The target is a dynein heavy chain linker domain-containing protein from Daphnia.

Target sequence: MDVLRTSLLKTYSSIEIHRLKWNEILQGFESSLKVMSGLSDQLECVLKTELCELSRKFPDLNGRLEQIIRALMEEEMTTMVLLLEELYQENQRIKNICEVTYKLYVEDFDTIQADPTFYEGTSLYPPVSLMIEWMDEINMCYANRLINAKHLLEVFNYSSQSVTNLQNMLDPKTNFSTVDAIMAKMSIFLLEK

Starting nanobody, numbered sequentially along the chain: QVQLQESGGGLVQPGGSLRLSCAASGDFNENYSVGWYRQAPGHQRELVAVKKSSGKIKYTESVKGRFTISRDNARKMVYLQMNSLKPEDTAVYYCNAYFVPILGGRLIVDNYWGQGTQVTVSS

The predicted pose of the binder on its target:
Amino acid sequence: MDVLRTSLLKTYSSIEIHRLKWNEILQGFESSLKVMSGLSDQLECVLKTELCELSRKFPDLNGRLEQIIRALMEEEMTTMVLLLEELYQENQRIKNICEVTYKLYVEDFDTIQADPTFYEGTSLYPPVSLMIEWMDEINMCYANRLINAKHLLEVFNYSSQSVTNLQNMLDPKTNFSTVDAIMAKMSIFLLEK
Amino acid sequence: QVQLQESGGGLVQPGGSLRLSCAASGDFNENYSVGWYRQAPGHQRELVAVKKSSGKIKYTESVKGRFTISRDNARKMVYLQMNSLKPEDTAVYYCNAYFVPILGGRLIVDNYWGQGTQVTVSS
Repeated sequence: MDVLRTSLLKTYSSIEIHRLKWNEILQGFESSLKVMSGLSDQLECVLKTELCELSRKFPDLNGRLEQIIRALMEEEMTTMVLLLEELYQENQRIKNICEVTYKLYVEDFDTIQADPTFYEGTSLYPPVSLMIEWMDEINMCYANRLINAKHLLEVFNYSSQSVTNLQNMLDPKTNFSTVDAIMAKMSIFLLEK
Repeated sequence: QVQLQESGGGLVQPGGSLRLSCAASGDFNENYSVGWYRQAPGHQRELVAVKKSSGKIKYTESVKGRFTISRDNARKMVYLQMNSLKPEDTAVYYCNAYFVPILGGRLIVDNYWGQGTQVTVSS
């Protein structure tokens, strides 16, 4: 039991580092999406101007502006694809750390389930049953976020709506409340060791 | 989804033998690990024997060489052969079957217990 608890606490310390790294990568995404949002507004403006008298008088101007805007959008798209790969690599890293601890749990489950502190916890530790469940919930949260981000990037069409959809999916304020609640509960135990 | 029913308990003299049986029903299969636990009055439930789905077998020290766990997957049966019984072996014996899922799915440990069968070793 103590080996498993020690490995769990190490894993939760690594999860805190993982949260910080994810937030760092998301800041890069937010910067690229700000640029993309401006470019999308400019593209819409250029396309609407084709319906105006100015676009009829200077048709080469709109075509040249559109090409420049789309080239700049493609550069930001390349940046966002690289950031998505960084998120994937970070998720694989934390998943591997969690699997080491999970292997200890699976190998000793026969003995662990006879220990009453498994479901009850102690004054020094939450129940091991909860720490295992929370670890899996955290992994699932980050896996689901990556899948959704990947999908939104794959269907991205350079419109303002596509920018907004991806901005909303990556907003940390609305999308990590479960992880934040779990880590708040763990914070006391992480300070003590 | 899995039901377990123990049988084969009873009263036996020291040095005697008993064979406990556990009939599994429902979604029981070879991916479950199986085990026997025992609980004497005033004591915690303790592991007696486990046969993991991998095939690895583990016994508590006090029963090594005397008890043998086995299973018949075709009949969905789990057995505990108890030889050279001692008064210290007196307890309620519980059959257990469990499956711990892989990480990355929704973690629900399938964990099932029988109702228990009394084993009494007394002269």

The structures and binding effects are all computed rather than measured, so they may be mistaken.

The first step looks at N96K, in the binder's CDR3. The predicted call is reduced binding. N96 hydrogen-bonds to the target's Q113, and lysine keeps that bond while also packing against Q113. However, the binder shifts: its Y98 and P101 gain contacts, but its Y37 stops packing on the target's Q113, its Q44 leaves the target's P116, and its K52 loses a hydrogen bond to the target's E107 backbone. The longer side chain seems to fit only at its neighbours' expense, and N96 stays.

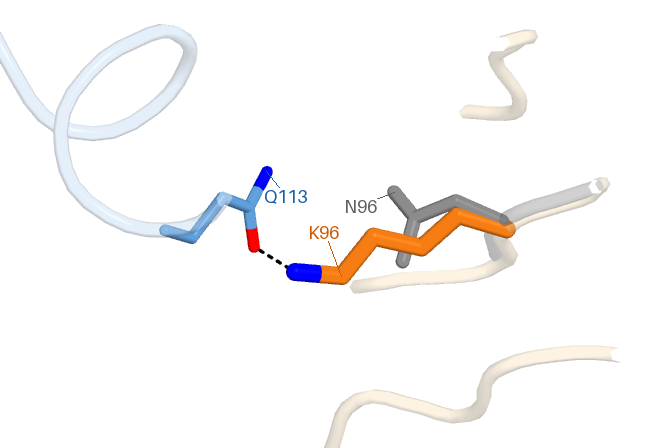
N96K beside the target's Q113, with the old binder laid onto the new pose, the old side chain in gray, the new one in orange and the target in blue. Each close-up shows one of several predicted models, with close polar atoms joined by dashes; the discussion ignores those that don't recur across predictions.

Modeling suggests that, upon Y98V in CDR3, the binder loses much of its affinity for the target. Y98 lies against the target's F109 and D110, and a short, branched valine probably cannot stand in for its broad ring. The variant has no reliable placement on the target, so this reading rests on the old contacts alone.

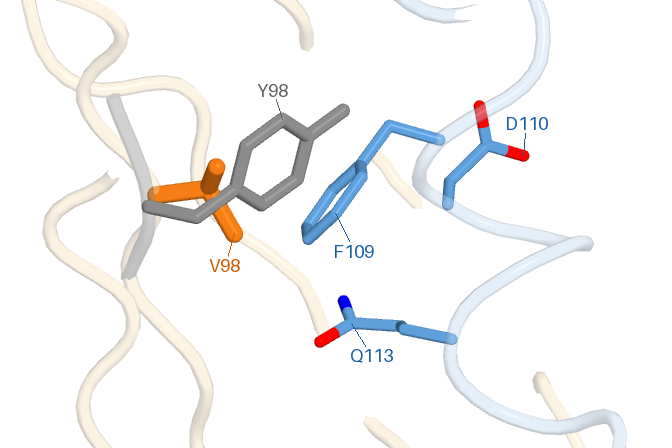
Y98V laid onto the earlier design's pose, with the target's F109, D110 and Q113.

N111W, late in CDR3, is a probable large impairment to predicted binding. N111 rests against the target's F109 and hydrogen-bonds to its Q113. Tryptophan replaces that compact amide with a bulky ring system, which may neither fit the space nor reproduce the bond. No trustworthy complex emerges to show which matters more.

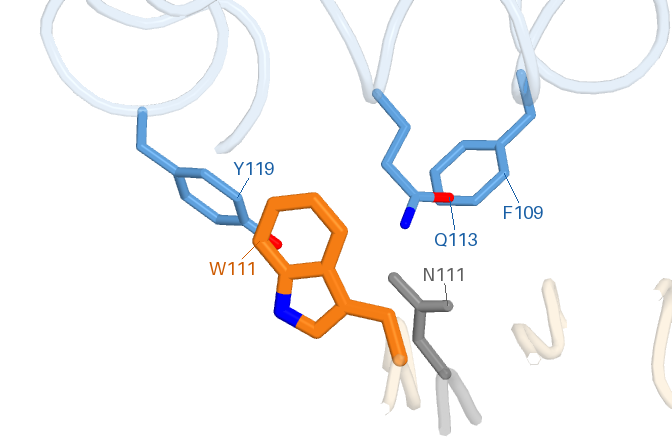
N111W with the target's F109, Q113 and Y119.

The next step tries N111L at the same position. The predicted call is sharply reduced binding. Leucine is much nearer asparagine in size and could in principle pack on the target's F109, but its side chain cannot hydrogen-bond to the target's Q113. This variant also finds no convincing pose, which suggests that the polar amide matters as well as the size.

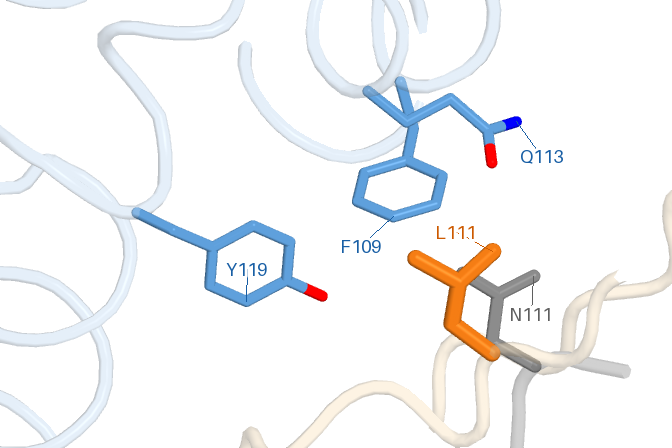
N111L with the target's F109, Q113 and Y119.

With N96Y, modeling suggests a large loss of affinity. Asparagine's hydrogen bond to the target's Q113 sits in a busy spot, since the binder's Y37, N111 and W113 meet the same residue. The tyrosine variant cannot be placed with confidence. Taken with the lysine result, this points to little room for anything larger at position 96.

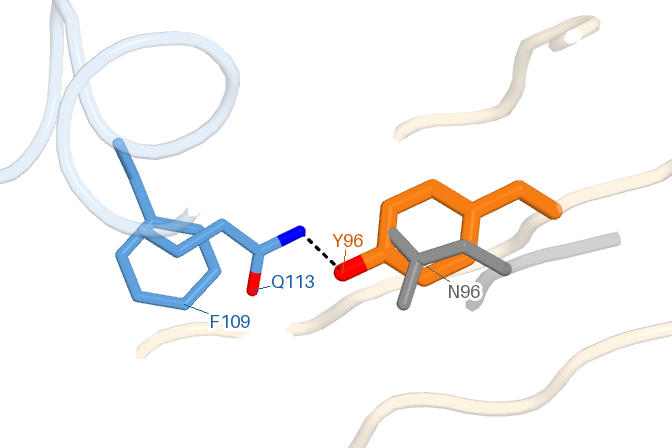
N96Y with the target's F109 and Q113.

V109M, in CDR3, is a probable wash for predicted binding. The binder's V109 packs against the target's F109, and methionine does the same. The longer, more flexible hydrophobic chain appears to be tolerated without finding a new partner. The starting nanobody remains the best design so far.

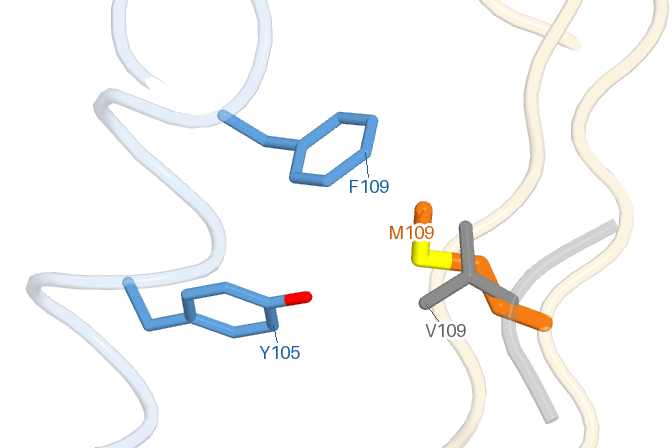
V109M with the target's Y105 and F109.

For I102V, in the middle of CDR3, the predicted call is essentially no change in binding. The binder's I102 only grazes the target's Y102, and so does valine. Trimming a carbon from a side chain so lightly engaged in this pose presumably costs little and offers little, and isoleucine is kept.

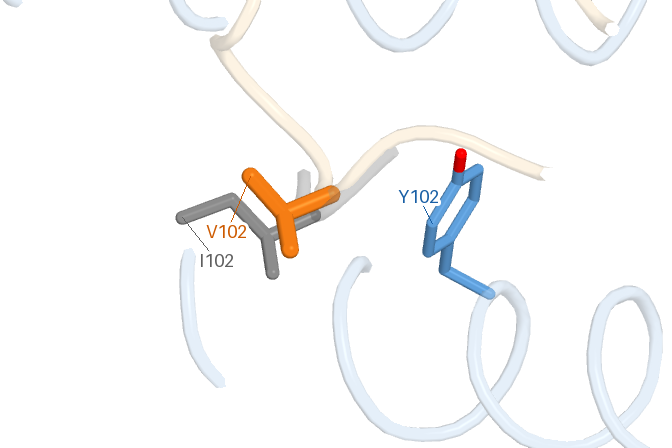
I102V with the target's Y102.

Modeling suggests that the binder retains its affinity upon V109N. Valine's packing against the target's F109 gives way to a hydrogen bond from asparagine to the target's Y105, and the exchange may roughly balance. With valine, methionine and asparagine faring alike, the binder's position 109 looks permissive. The mutation is not carried forward.

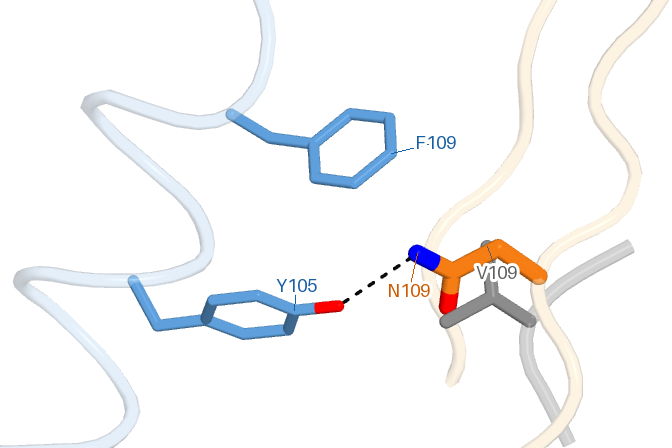
V109N with the target's Y105 and F109.

F99Y, which adds a hydroxyl to a CDR3 ring, is predicted to be a wash. Neither side chain keeps up a contact with the target, although the surrounding loop adjusts. The binder's R106 gains a salt bridge to the target's D136 and packing on its M140. Meanwhile, the binder's Y98 stops packing on the target's D110, and its V100 leaves the target's Y105 and F109. These changes plausibly cancel, and F99 stays.

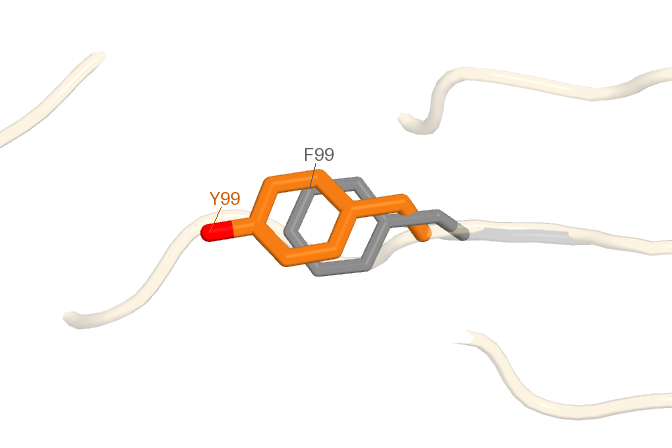
F99Y, with no target residue near enough to draw.

The next step looks at N111D. The predicted call is greatly reduced binding. Aspartate has nearly the shape of the asparagine that meets the target's F109 and Q113, yet the variant yields no dependable pose. It adds a negative charge beside an aromatic ring, and its side chain cannot donate a hydrogen bond. Together with tryptophan and leucine, it implies that this site needs a small, neutral amide.

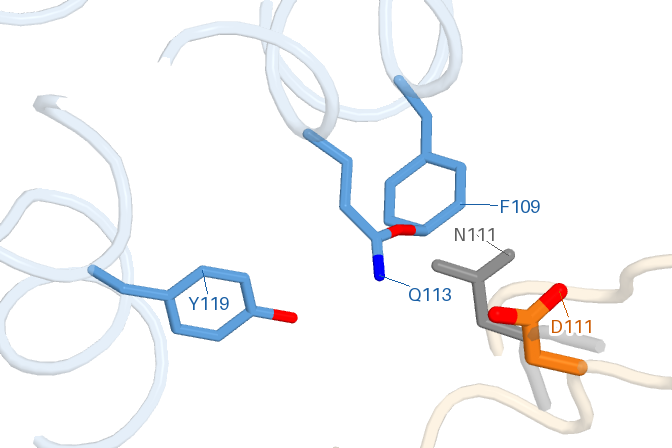
N111D with the target's F109, Q113 and Y119.

Upon V100A in CDR3, modeling suggests that the binder gains affinity for the target. Valine touches the target's Y102, Y105, V106 and F109, whereas alanine reaches only V106. The binder's P101 also gives up its backbone hydrogen bond to the target's Y102, and its L103 leaves the target's C98 and E99. In return, the binder's Y98 hydrogen-bonds to the target's D110, and its I102 settles against the target's Y102 and K103. The smaller side chain apparently lets the loop seat differently, so the benefit likely comes through its neighbours. The V100A variant becomes the best design so far.

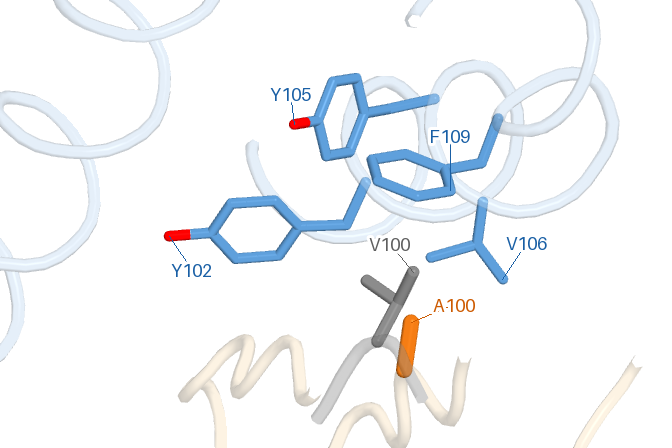
V100A with the target's Y102, Y105, V106 and F109.

Added to that design, N31D in CDR1 is a probable wash in the predictions. Neither asparagine nor aspartate makes a lasting contact with the target, so the new charge seems to have nothing to attract or repel. N31 is retained.

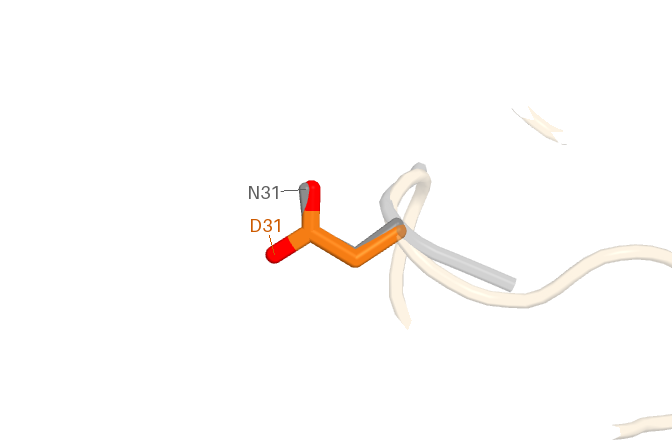
N31D, with no target residue near enough to draw.

For L107D, in CDR3, the predicted call is much weaker binding. In the best design so far, L107 lies against the target's Y102 and Y105, whose rings suit a hydrophobic partner. Aspartate would put a short, charged group there, which is probably costly to shield from water. The variant has no credible bound arrangement, so its own contacts are unknown.

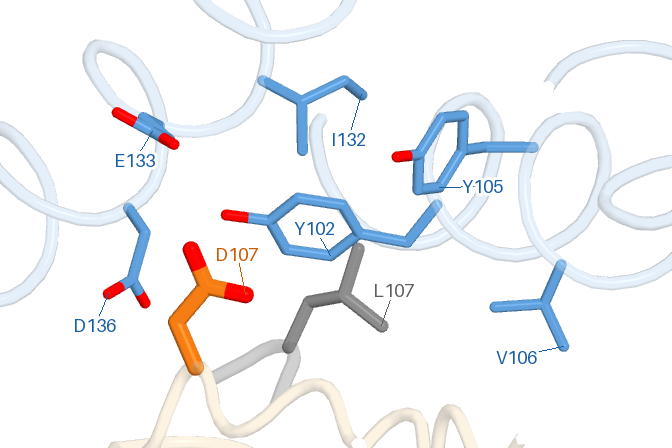
L107D laid onto the earlier design's pose, with the target's Y102, Y105, V106, I132, E133 and D136.

Modeling suggests that Y98L costs the binder a great deal of affinity. Y98 now hydrogen-bonds to the target's D110 as well as packing against that residue and the target's F109. Leucine offers more hydrophobic bulk than valine did, but it too leaves the complex without a confident structure. Both lack the flat ring and the hydroxyl, and these steps do not separate the value of one from the other.

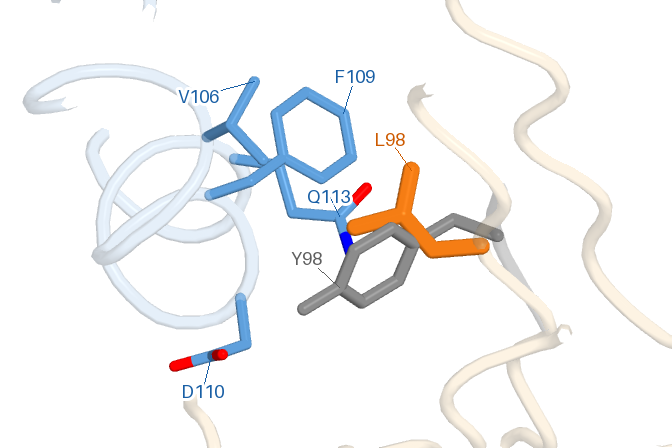
Y98L laid onto the earlier design's pose, with the target's V106, F109, D110 and Q113.

A100W is a probable impairment to predicted binding. Tryptophan keeps alanine's contact with the target's V106 and extends to its Y105 and F109. Yet the binder's Y98 loses its hydrogen bond to the target's D110, and its I102 comes off the target's Y102 and K103. These are the interactions that arrived with alanine, supporting the idea that bulk at position 100 obstructs a better seating of the loop. A100 stays.

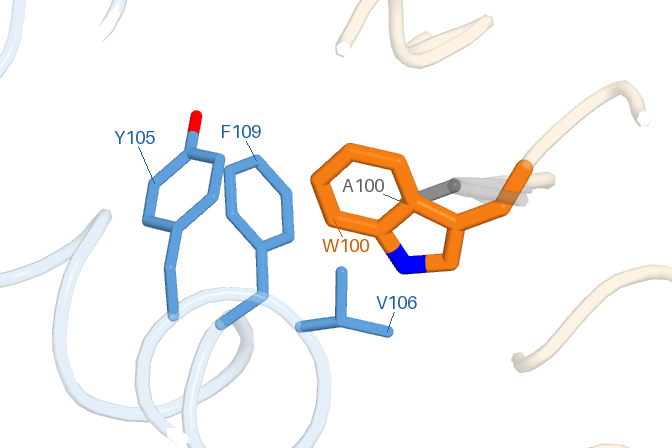
A100W with the target's Y105, V106 and F109.

The next step tries G104D in CDR3. The predicted call is reduced binding. Glycine just brushes the target's K95, and aspartate forms no stable contact with that lysine or any other target residue. Elsewhere, the binder's V109 gains packing on the target's Y105. The contacts do not explain the loss, though the loop may depend on glycine's backbone freedom. G104 is kept.

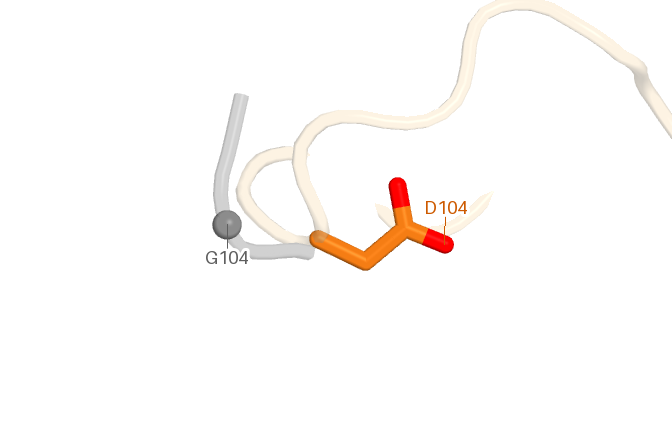
G104D with the old binder laid onto the new pose and no target residue near enough to draw.

Upon L107T, the binder is modelled to lose affinity. Threonine keeps leucine's contact with the target's Y102 but trades its Y105 for its D136, packing there and making both backbone and side-chain hydrogen bonds. The binder's P101 regains its backbone bond to the target's Y102, and its V109 picks up the target's Y105, but its I102 lifts away from the target's Y102, K103 and V106. The added polar bonds seem not to repay the lost packing. As with aspartate, the result argues for a hydrophobic side chain here, and L107 stays.

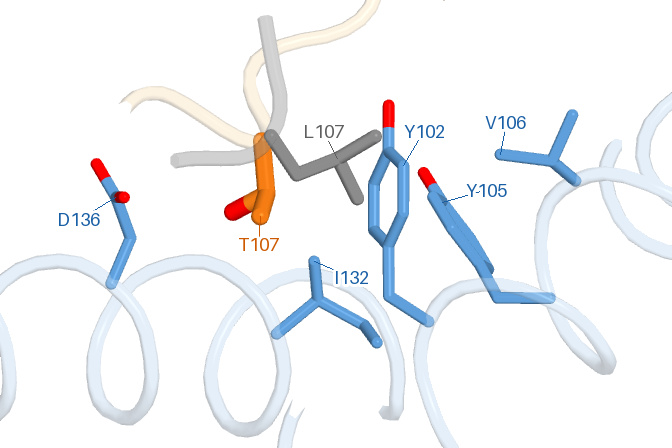
L107T with the target's Y102, Y105, V106, I132 and D136.

P101A, in CDR3, is a probable improvement in predicted binding. Proline has no persistent target contact in the best design so far, and alanine only skims the target's V106. The binder's framework residue L47 gains packing on the target's D110, while its I102 loses packing on the target's V106. These small changes hardly explain the gain, although removing proline's backbone constraint may let the loop settle more easily. The mutation is carried forward alongside V100A.

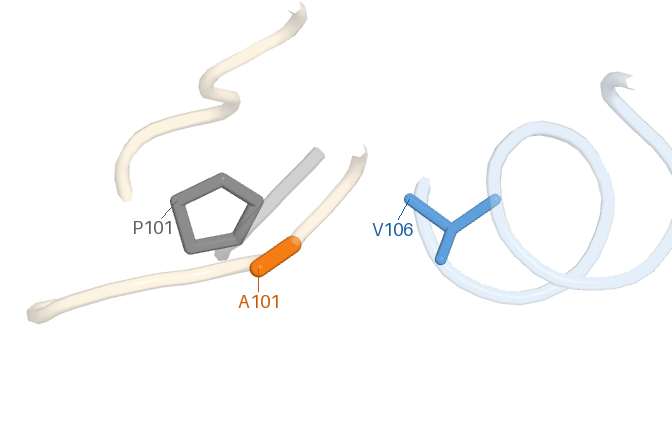
P101A with the target's V106.

The best design overall combines V100A and P101A and is predicted to bind far better than the start, with moderate confidence in its modelled interface. Its sequence is: QVQLQESGGGLVQPGGSLRLSCAASGDFNENYSVGWYRQAPGHQRELVAVKKSSGKIKYTESVKGRFTISRDNARKMVYLQMNSLKPEDTAVYYCNAYFAAILGGRLIVDNYWGQGTQVTVSS

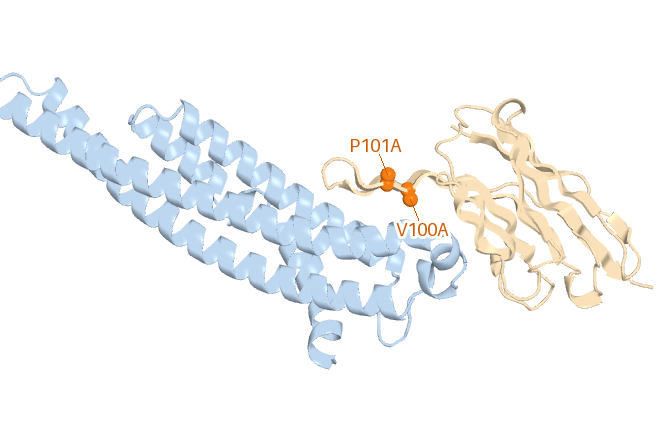
The whole final complex, with the target in pale blue, the binder in pale orange and the side chains that differ from the start as orange spheres.

The predictions favor a binder that fits closely around the target's helical residues F109, D110 and Q113. On the binder, that means tyrosine at 98 to pack and hydrogen-bond, and small, neutral asparagines at 96 and 111 to meet the target's Q113. The binder's Y37 and W113 also engage that glutamine, while its K52 and K58 form salt bridges with the target's D110 and its L47 and V50 pack against the same aspartate. At the edge, its Q44 rests on the target's P116. These framework and CDR2 positions are untested, so their importance is inferred from contacts alone.

Toward the target's Y102, Y105 and V106, the predictions favor hydrophobic packing from the binder's I102 and L107, in a loop with alanines at 100 and 101 and glycine at 104. In the final model, that loop also brings R106 into a salt bridge with the target's D136. Binder positions 31, 99 and 109 tolerate the mutations tried without a predicted gain. The changes to avoid in the binder are larger residues at 96, aliphatic residues at 98, bulk at 100, aspartate at 104, short polar or acidic residues at 107, and loss of the amide at 111. More contacts at the mutated position do not by themselves mean better predicted binding, so judge each mutation by what happens across the whole interface.